# Designing a nanobody against a DUF3489 domain-containing protein

Our target is a DUF3489 domain-containing protein from Alphaproteobacteria: MAKTSKAKTKTAQKRKAPAKAKTPGTRANSKQAQLIEMLKRPEGATIDEIVKKFDWQAHTVRGALAGALKKKLGLNVQSEKVEGRGRVYRIKA

Our starting nanobody, numbered sequentially along its chain: EVQLVESGGGVVQPGGSLRLSCVASRITVSSNDMAWYRQTPGNQRDWLATIYSSGSIYYADSVKGRFTVSRDNAKNTVYLQMNSLRPEDTALYYCRDYNNDYWGQGTLVTVSS

Predicted complex (target, then binder):
């Protein structure tokens, strides 16, 4: 599903870009930042582990992995099946 | 300062059991994601198990069924019960606090006949 509703009539102001942390979508203590930290762990995480940690629905977790992290932030989100644990997601350098 | 102190390691024969403890200070173990790792000489640390602040527990396949993680919130301690020990379980065992990215100093387990 493409997110194409753009009601923007913002006055565009072209100023010198400041140094930026990509602040508008990611805060240091946000759930997204916590998910990124979790996926950088050596053991990674499964959908079920993420569901339980954040109390999210599975579809929300999948949207965060594929949409927010991989597509919007460009993070190297990979997965592999790990016997006895299921499909494990990690962020690779 | 966060401090994690592991204990309970020692020498045990194959098939034996040990219980490791990780006592924490300046954090609350029930509020943090805590994990056990082990390391043999010349190798990277291997993840064994994680207990999330929620209480959910996940194990590496190599130890599932033999090792059990628990915690005692009143004593601010995380445990690793190790059963059916094998010589390949010989390693330095570490407790880790993910929230502060802190490791204990480790406790040595030697499984030898």
């Amino acid at each position: 599903m493409a997110k194409t509703s753009k009601a923007k009539t913002k006055t565009a102001q072209k100023r010198k870009a400041p140094a930026k942390a990509k602040t508008p979508g990611t805060r240091a203590n946000s759930k997204q930042a916590q998910l990124i930290e979790m996926l950088k762990r050596p053991e990674g995480a499964t959908i079920d582990e993420i569901v339980k940690k954040f109390d999210w629905q599975a579809h929300t977790v999948r949207g965060a992995l594929a949409g927010a992290l991989k597509k919007k932030l460009g993070l190297n989100v990979q997965s592999e099946k790990v016997e006895g644990r299921g499909r494990v997601y990690r962020i690779k350098a | 300062e966060v401090q994690l102190v592991e204990s309970g390691g020692g020498v045990v024969q194959p098939g034996g059991s040990l219980r490791l403890s990780c006592v924490a200070s300046r954090i609350t173990v029930s509020s943090n994601d805590m994990a056990w790792y082990r390391q043999t000489p010349g190798n990277q640390r291997d993840w064994l198990a994680t207990i999330y602040s929620s209480g959910s527990i996940y194990y590496a396949d190599s130890v599932k069924g033999r090792f059990t993680v628990s915690r005692d919130n009143a004593k601010n301690t995380v445990y690793l019960q190790m059963n059916s020990l094998r010589p390949e379980d010989t390693a330095l065992y570490y407790c880790r606090d993910y929230n502060n990215d802190y490791w204990g100093q480790g406790t040595l387990v030697t499984v030898s006949s």

Every structure here, and every verdict on whether binding rises, falls or holds, is computed rather than measured.

## CDR2 and its neighbor in CDR1

We begin with Y52F, and the predicted interaction loses strength against the starting design. The binder's Y52, in CDR2, rests against the target's M38 and E49. Phenylalanine keeps the ring and drops the hydroxyl, which suggests that the hydroxyl helps here, but the mutant has no reliable pose in which to check.

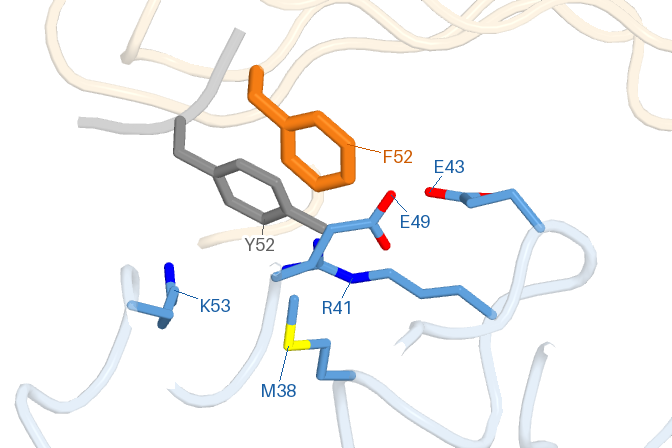
Y52F with target M38, R41, E43, E49 and K53, showing the old side chain in gray, the new in orange and the target in blue. These views use one predicted model apiece and draw its polar contacts as dashes; some don't hold up in repeat predictions, and the text doesn't count them.

The binder bearing D33Q, T50Y and S54D is predicted to stick far worse than the starting design, still our current lead. Its D33 forms salt bridges with target R41 and K53, its T50 hydrogen-bonds to target E43, and its S54 has no steady partner. The mutant cannot be placed with confidence. Lost charge at 33 and added bulk at 50 are both plausible causes.

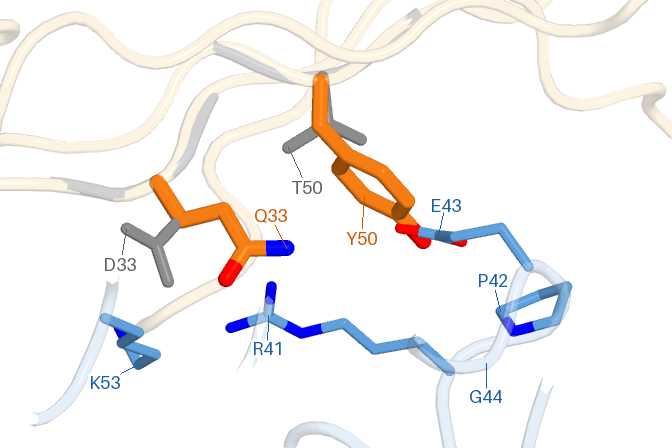
T50Y and D33Q laid onto the earlier pose, with target R41, P42, E43, G44 and K53.

With D33N, S56D and Y58T, the modelled complex seems far more loosely bound than the current lead, and its geometry is uncertain. Asparagine removes the charge facing target R41 and K53, and threonine removes the ring lying against target E49. Binder S56, which only grazes target K52, becomes an acid. We cannot divide the blame.

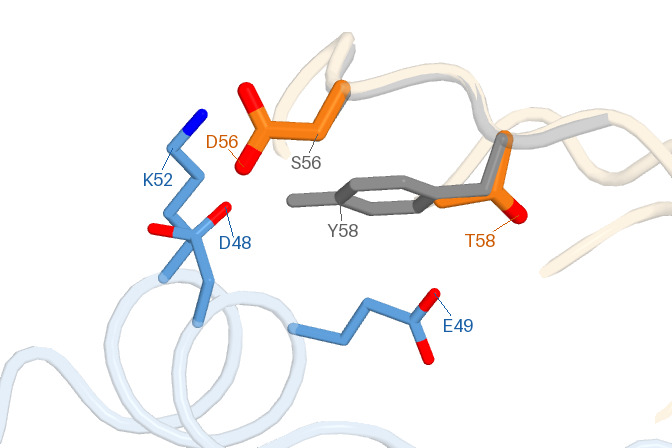
Y58T and S56D laid onto the earlier pose, with target D48, E49 and K52.

In simulations of the complex, the Y58K mutant binds far less favorably than the current lead. You might expect lysine to pair with target E49, where the tyrosine packs, yet no dependable pose emerges. A nearby opposite charge is apparently not enough to make a flexible lysine fit.

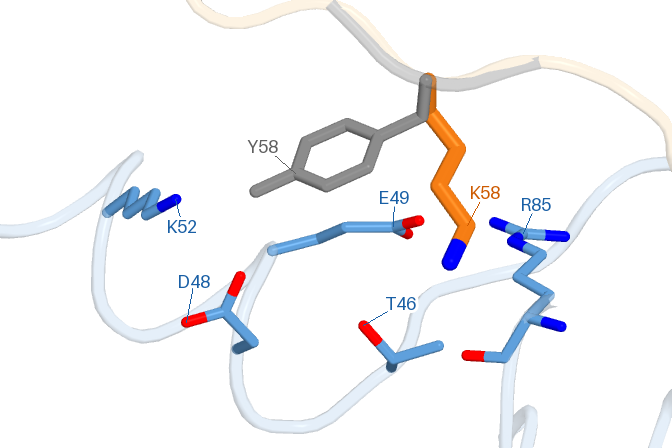
Y58K laid onto the earlier pose, with target T46, D48, E49, K52 and R85.

## The CDR3 side

Now N99D: the predicted interaction gains strength over the current lead. The binder's N99 has no lasting contact, whereas aspartate, almost the same shape, forms a salt bridge with target K53. Binder Y52 also picks up a hydrogen bond to target R85. The new charge pair is the likeliest explanation, and we carry N99D forward.

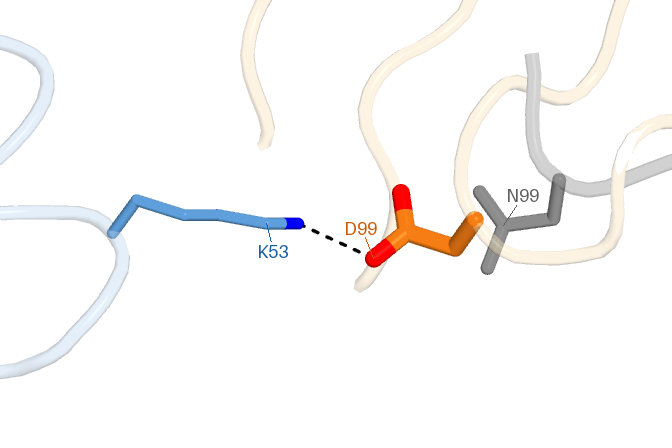
N99D with target K53.

The binder bearing Y98H is expected to hold the target far less well than the current lead. Its Y98 lies against target R41 and E43 and hydrogen-bonds to E43. Histidine is shorter and probably cannot supply both the packing and the reach, although the mutant's pose is too uncertain to confirm that.

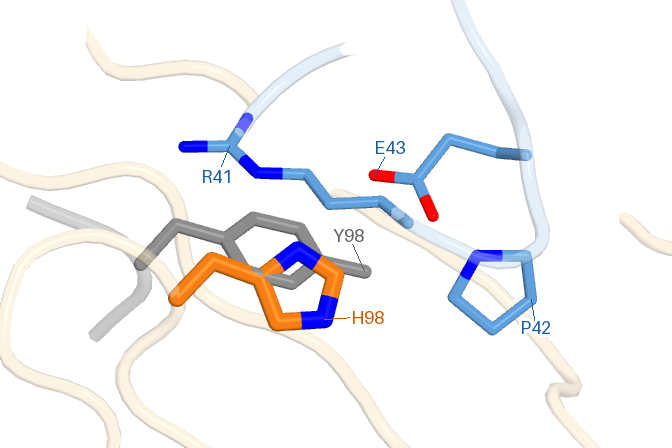
Y98H with target R41, P42 and E43.

## CDR2 against target E49, K52 and R85

With Y52F and S54G, the modelled complex seems looser than the current lead. In that lead, binder Y52 hydrogen-bonds to target E49, R85 and the backbone of G44. Phenylalanine keeps the packing against target M38 and E49 but gives up those bonds, while glycine loses the serine's faint touch on target K52. The missing hydroxyl is a reasonable suspect, since Y52F alone also lost ground.

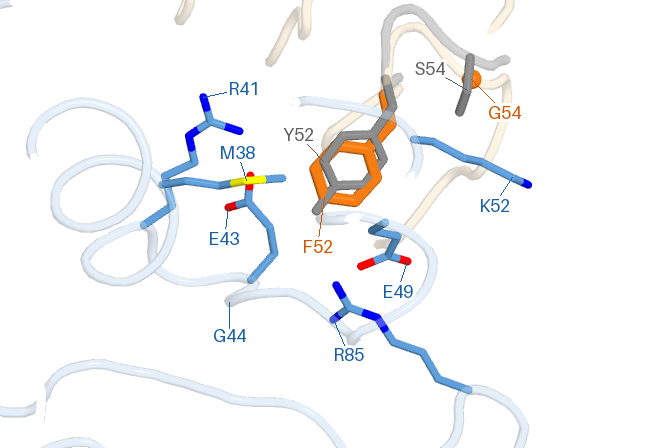
Y52F and S54G with target M38, G44, E49, K52 and R85.

In simulations, the mutant combining Y52F, I57T and Y58A binds far more favorably than the current lead. Binder F52 again lacks the tyrosine's hydrogen bonds, but now contacts target E43 and R85 as well as M38 and E49. Binder A58 stays against target R85 while giving up the tyrosine's packing and hydrogen bond with E49. Binder S56 now packs against that glutamate and hydrogen-bonds to it, and T57 brushes target R85, where isoleucine made no steady contact.

Perhaps removing the large ring at 58 lets CDR2 settle differently, in a way that accommodates phenylalanine. This mutant alone cannot assign the credit, and all three mutations go forward.

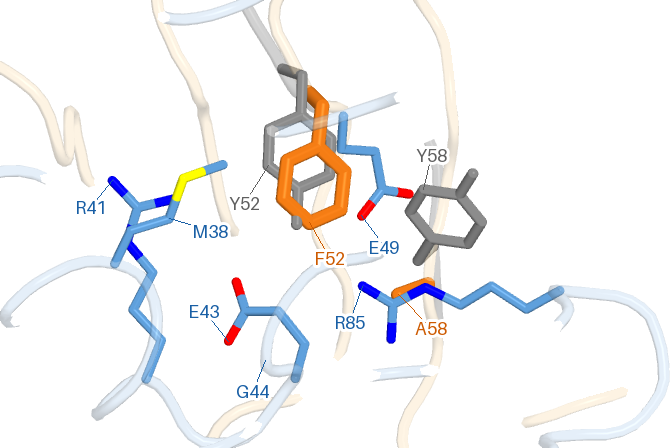
Y52F and Y58A with target M38, E43, E49 and R85.

Take F52Y, A58Y and D99S together, and the predicted interaction loses a great deal of strength against the current lead. The restored tyrosines do make hydrogen bonds, Y52 to target E49 and Y58 to target R85. But serine loses the salt bridge to target K53, and the binder shifts, so that its D33, T50 and S54 no longer pack against target K53, E43 and K52, respectively. The added bonds apparently do not repay those losses.

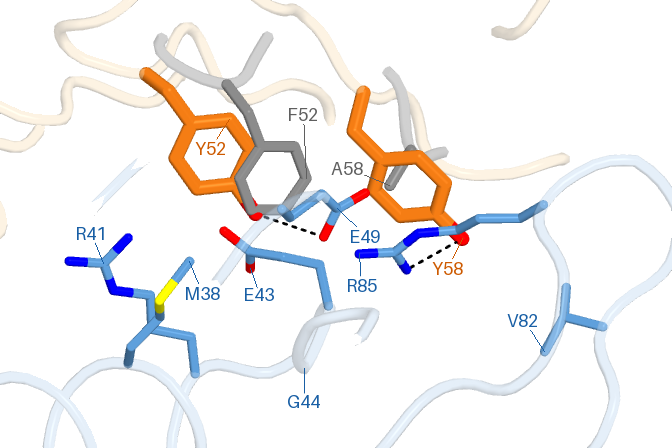
F52Y and A58Y with target M38, E43, E49 and R85.

The binder bearing S54G and S56N is predicted to stick better than the current lead. Glycine keeps only a trace of the serine's packing against target K52. Asparagine at 56 still rests on target E49, but trades the hydrogen bond there for bonds to target D48 and K52. An amide both donates and accepts, which plausibly suits an acid and a lysine side by side. We keep both mutations.

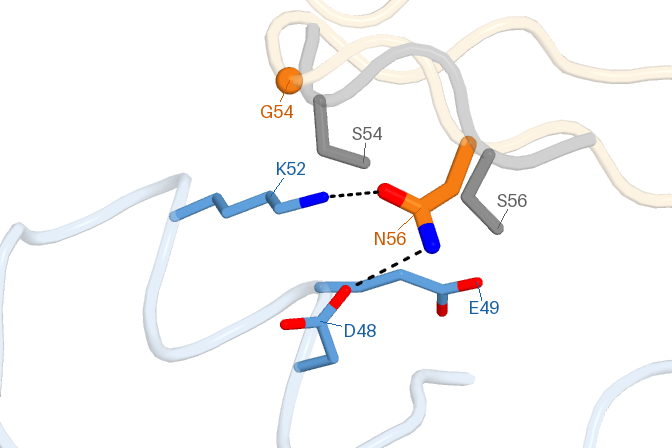
S56N and S54G with target D48, E49 and K52.

## Around target M38, R41 and E43

With T50E and F52A, the modelled complex seems far more loosely bound than the current lead, and we get no trustworthy pose. Binder T50 packs against target E43 and hydrogen-bonds to it, so a glutamate would set acid against acid. Alanine at 52 removes the ring covering target M38 and E49. Either could be costly.

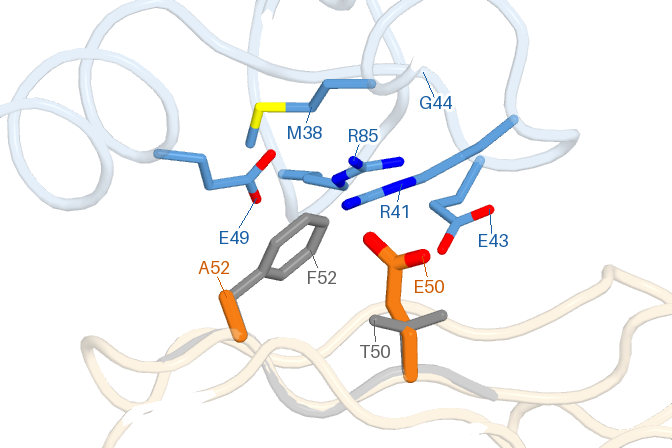
F52A and T50E laid onto the earlier pose, with target M38, E43 and E49.

In simulations, the D33S, G54D and N56D mutant binds far less favorably than the current lead. Serine cannot replace the salt bridges from binder D33 to target R41 and K53. The new aspartates might attract target K52, but the one at 56 would also face target D48 and E49 without the amide's donor. The mutant's placement is unresolved, so these remain inferences.

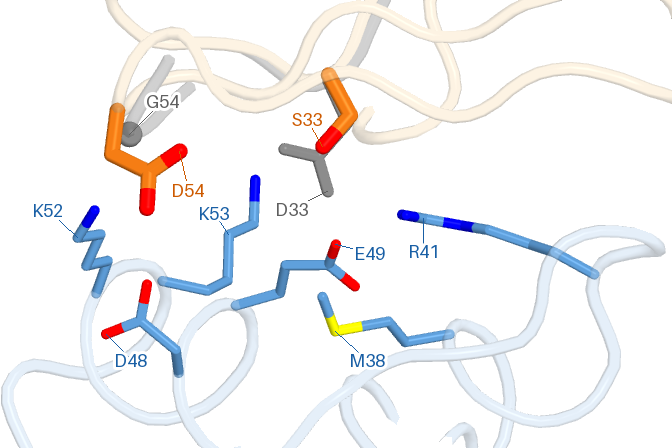
D33S and G54D laid onto the earlier pose, with target R41, D48, E49, K52 and K53.

## Across the three loops

The interaction made by the A58Y mutant is predicted to be far weaker than the current lead's. Where alanine simply sits against target R85, tyrosine adds packing and a hydrogen bond with target E49. But the pose moves: binder F52 leaves target M38, and binder N56 loses its bond to target D48 and its packing on E49. This single mutation suggests that, in this version of the loop, bulk at 58 costs the neighbors their contacts.

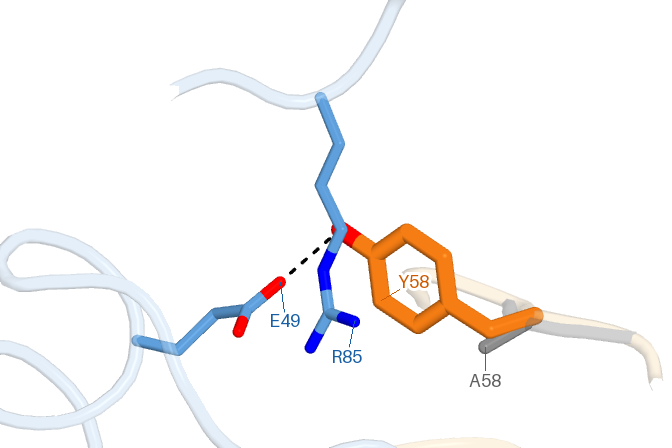
A58Y with target E49 and R85, the old binder laid onto the new pose.

The binder bearing S31Y, G54N and Y98F is expected to stick far worse than the current lead. It adopts a different pose, in which its N54 hydrogen-bonds to the backbone of target K52 and K53, while Y31 loses the serine's slight contact with K53. Binder F98 keeps target R41 but loses both the packing and the hydrogen bond with E43. That fits a role for the Y98 hydroxyl without isolating it.

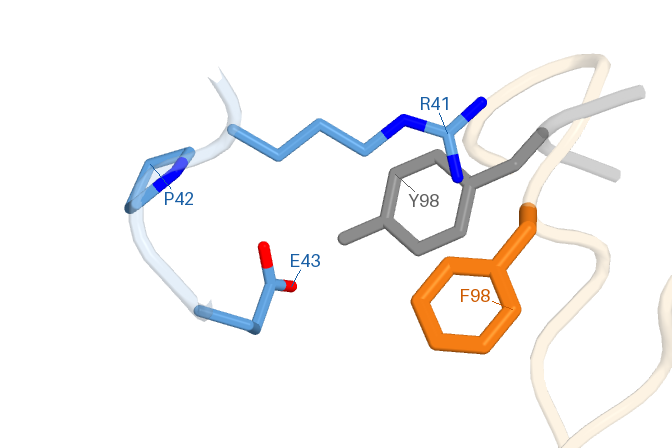
Y98F with target R41, P42 and E43.

With A58G and D99N, the modelled complex seems much looser than the current lead. Glycine only skims target E49 and R85, where alanine packed against R85, and asparagine reduces the salt bridge with target K53 to a glancing contact. The binder also slips, and its D33 stops packing against K53. Both the missing methyl and the missing charge may matter.

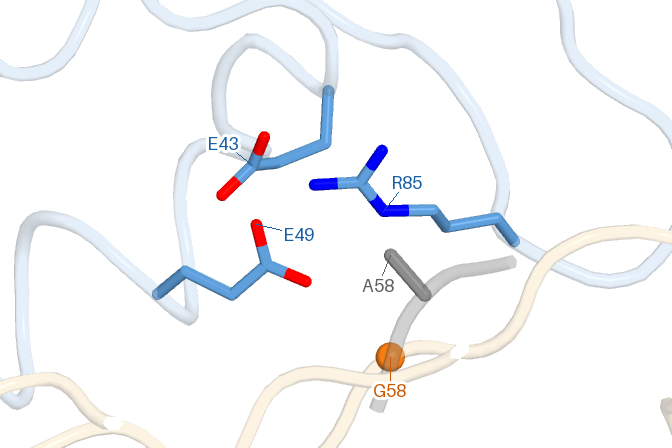
A58G with target E43, E49 and R85.

In simulations, the D33Y and G54S mutant binds far less favorably than the current lead, with no convincing pose. Serine at binder position 54, near target K52, was present in earlier leads. Suspicion therefore falls mainly on D33Y, which puts a bulky neutral ring where an acid paired with target R41 and K53.

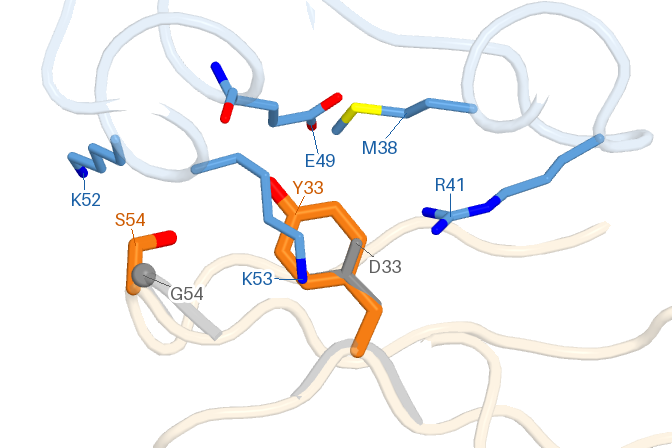
D33Y and G54S laid onto the earlier pose, with target R41, K52 and K53.

The predicted interaction of the F52W mutant loses much strength against the current lead. Phenylalanine rests on target M38 and E49, whereas tryptophan contacts target E43, E49 and R85 and leaves M38. The larger ring appears to trade a hydrophobic partner for charged ones, probably a poor exchange.

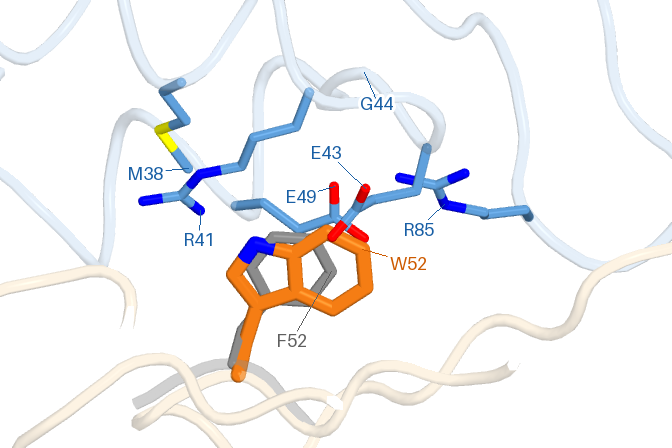
F52W with target M38, E43, E49 and R85.

## The interface as a whole

Our best design carries Y52F, S54G, S56N, I57T, Y58A and N99D. It has a confidently modelled interface and is predicted to bind far better than the start.

Here is its sequence: EVQLVESGGGVVQPGGSLRLSCVASRITVSSNDMAWYRQTPGNQRDWLATIFSGGNTAYADSVKGRFTVSRDNAKNTVYLQMNSLRPEDTALYYCRDYDNDYWGQGTLVTVSS

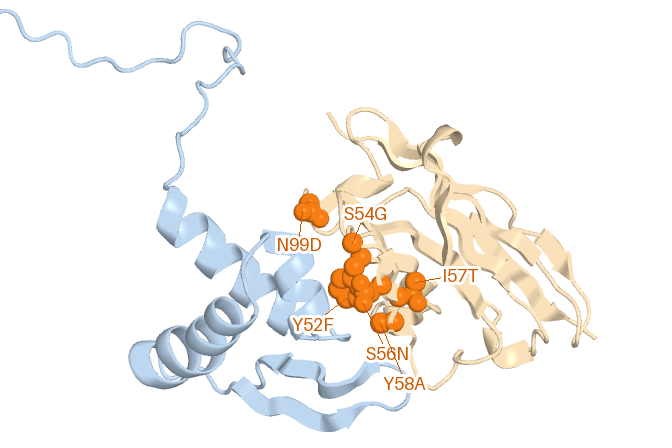
The whole final complex, with the target in pale blue, the binder in pale orange and the side chains that differ from the start as orange spheres.

So what does this target want? The predictions favor acids facing its basic patch: binder D33 against target R41 and K53, and binder D99 against K53. Around target E43 they favor neutral hydrogen-bond donors, the binder's T50 and Y98, while the unmutated framework W47 rests on target P42 and E43.

In CDR2, they favor a combination: phenylalanine at 52 against target M38 and E49, asparagine at 56 reaching target D48 and K52, and a small alanine at 58 against target R85. Binder G54 and T57 accompany these, with their own contributions untested. The phenylalanine depends on its setting, since it appears in an improved design only alongside T57 and A58.

The predictions argue against tryptophan at binder position 52, histidine at 98, lysine at 58, and a return to tyrosine at 58 in the remodelled loop. They also discourage removing the acid at 99 and, on the less direct evidence of combined mutations, removing the acid at 33 or putting a bulky or acidic residue at 50. Above all, they favor new contacts that leave the neighboring ones in place.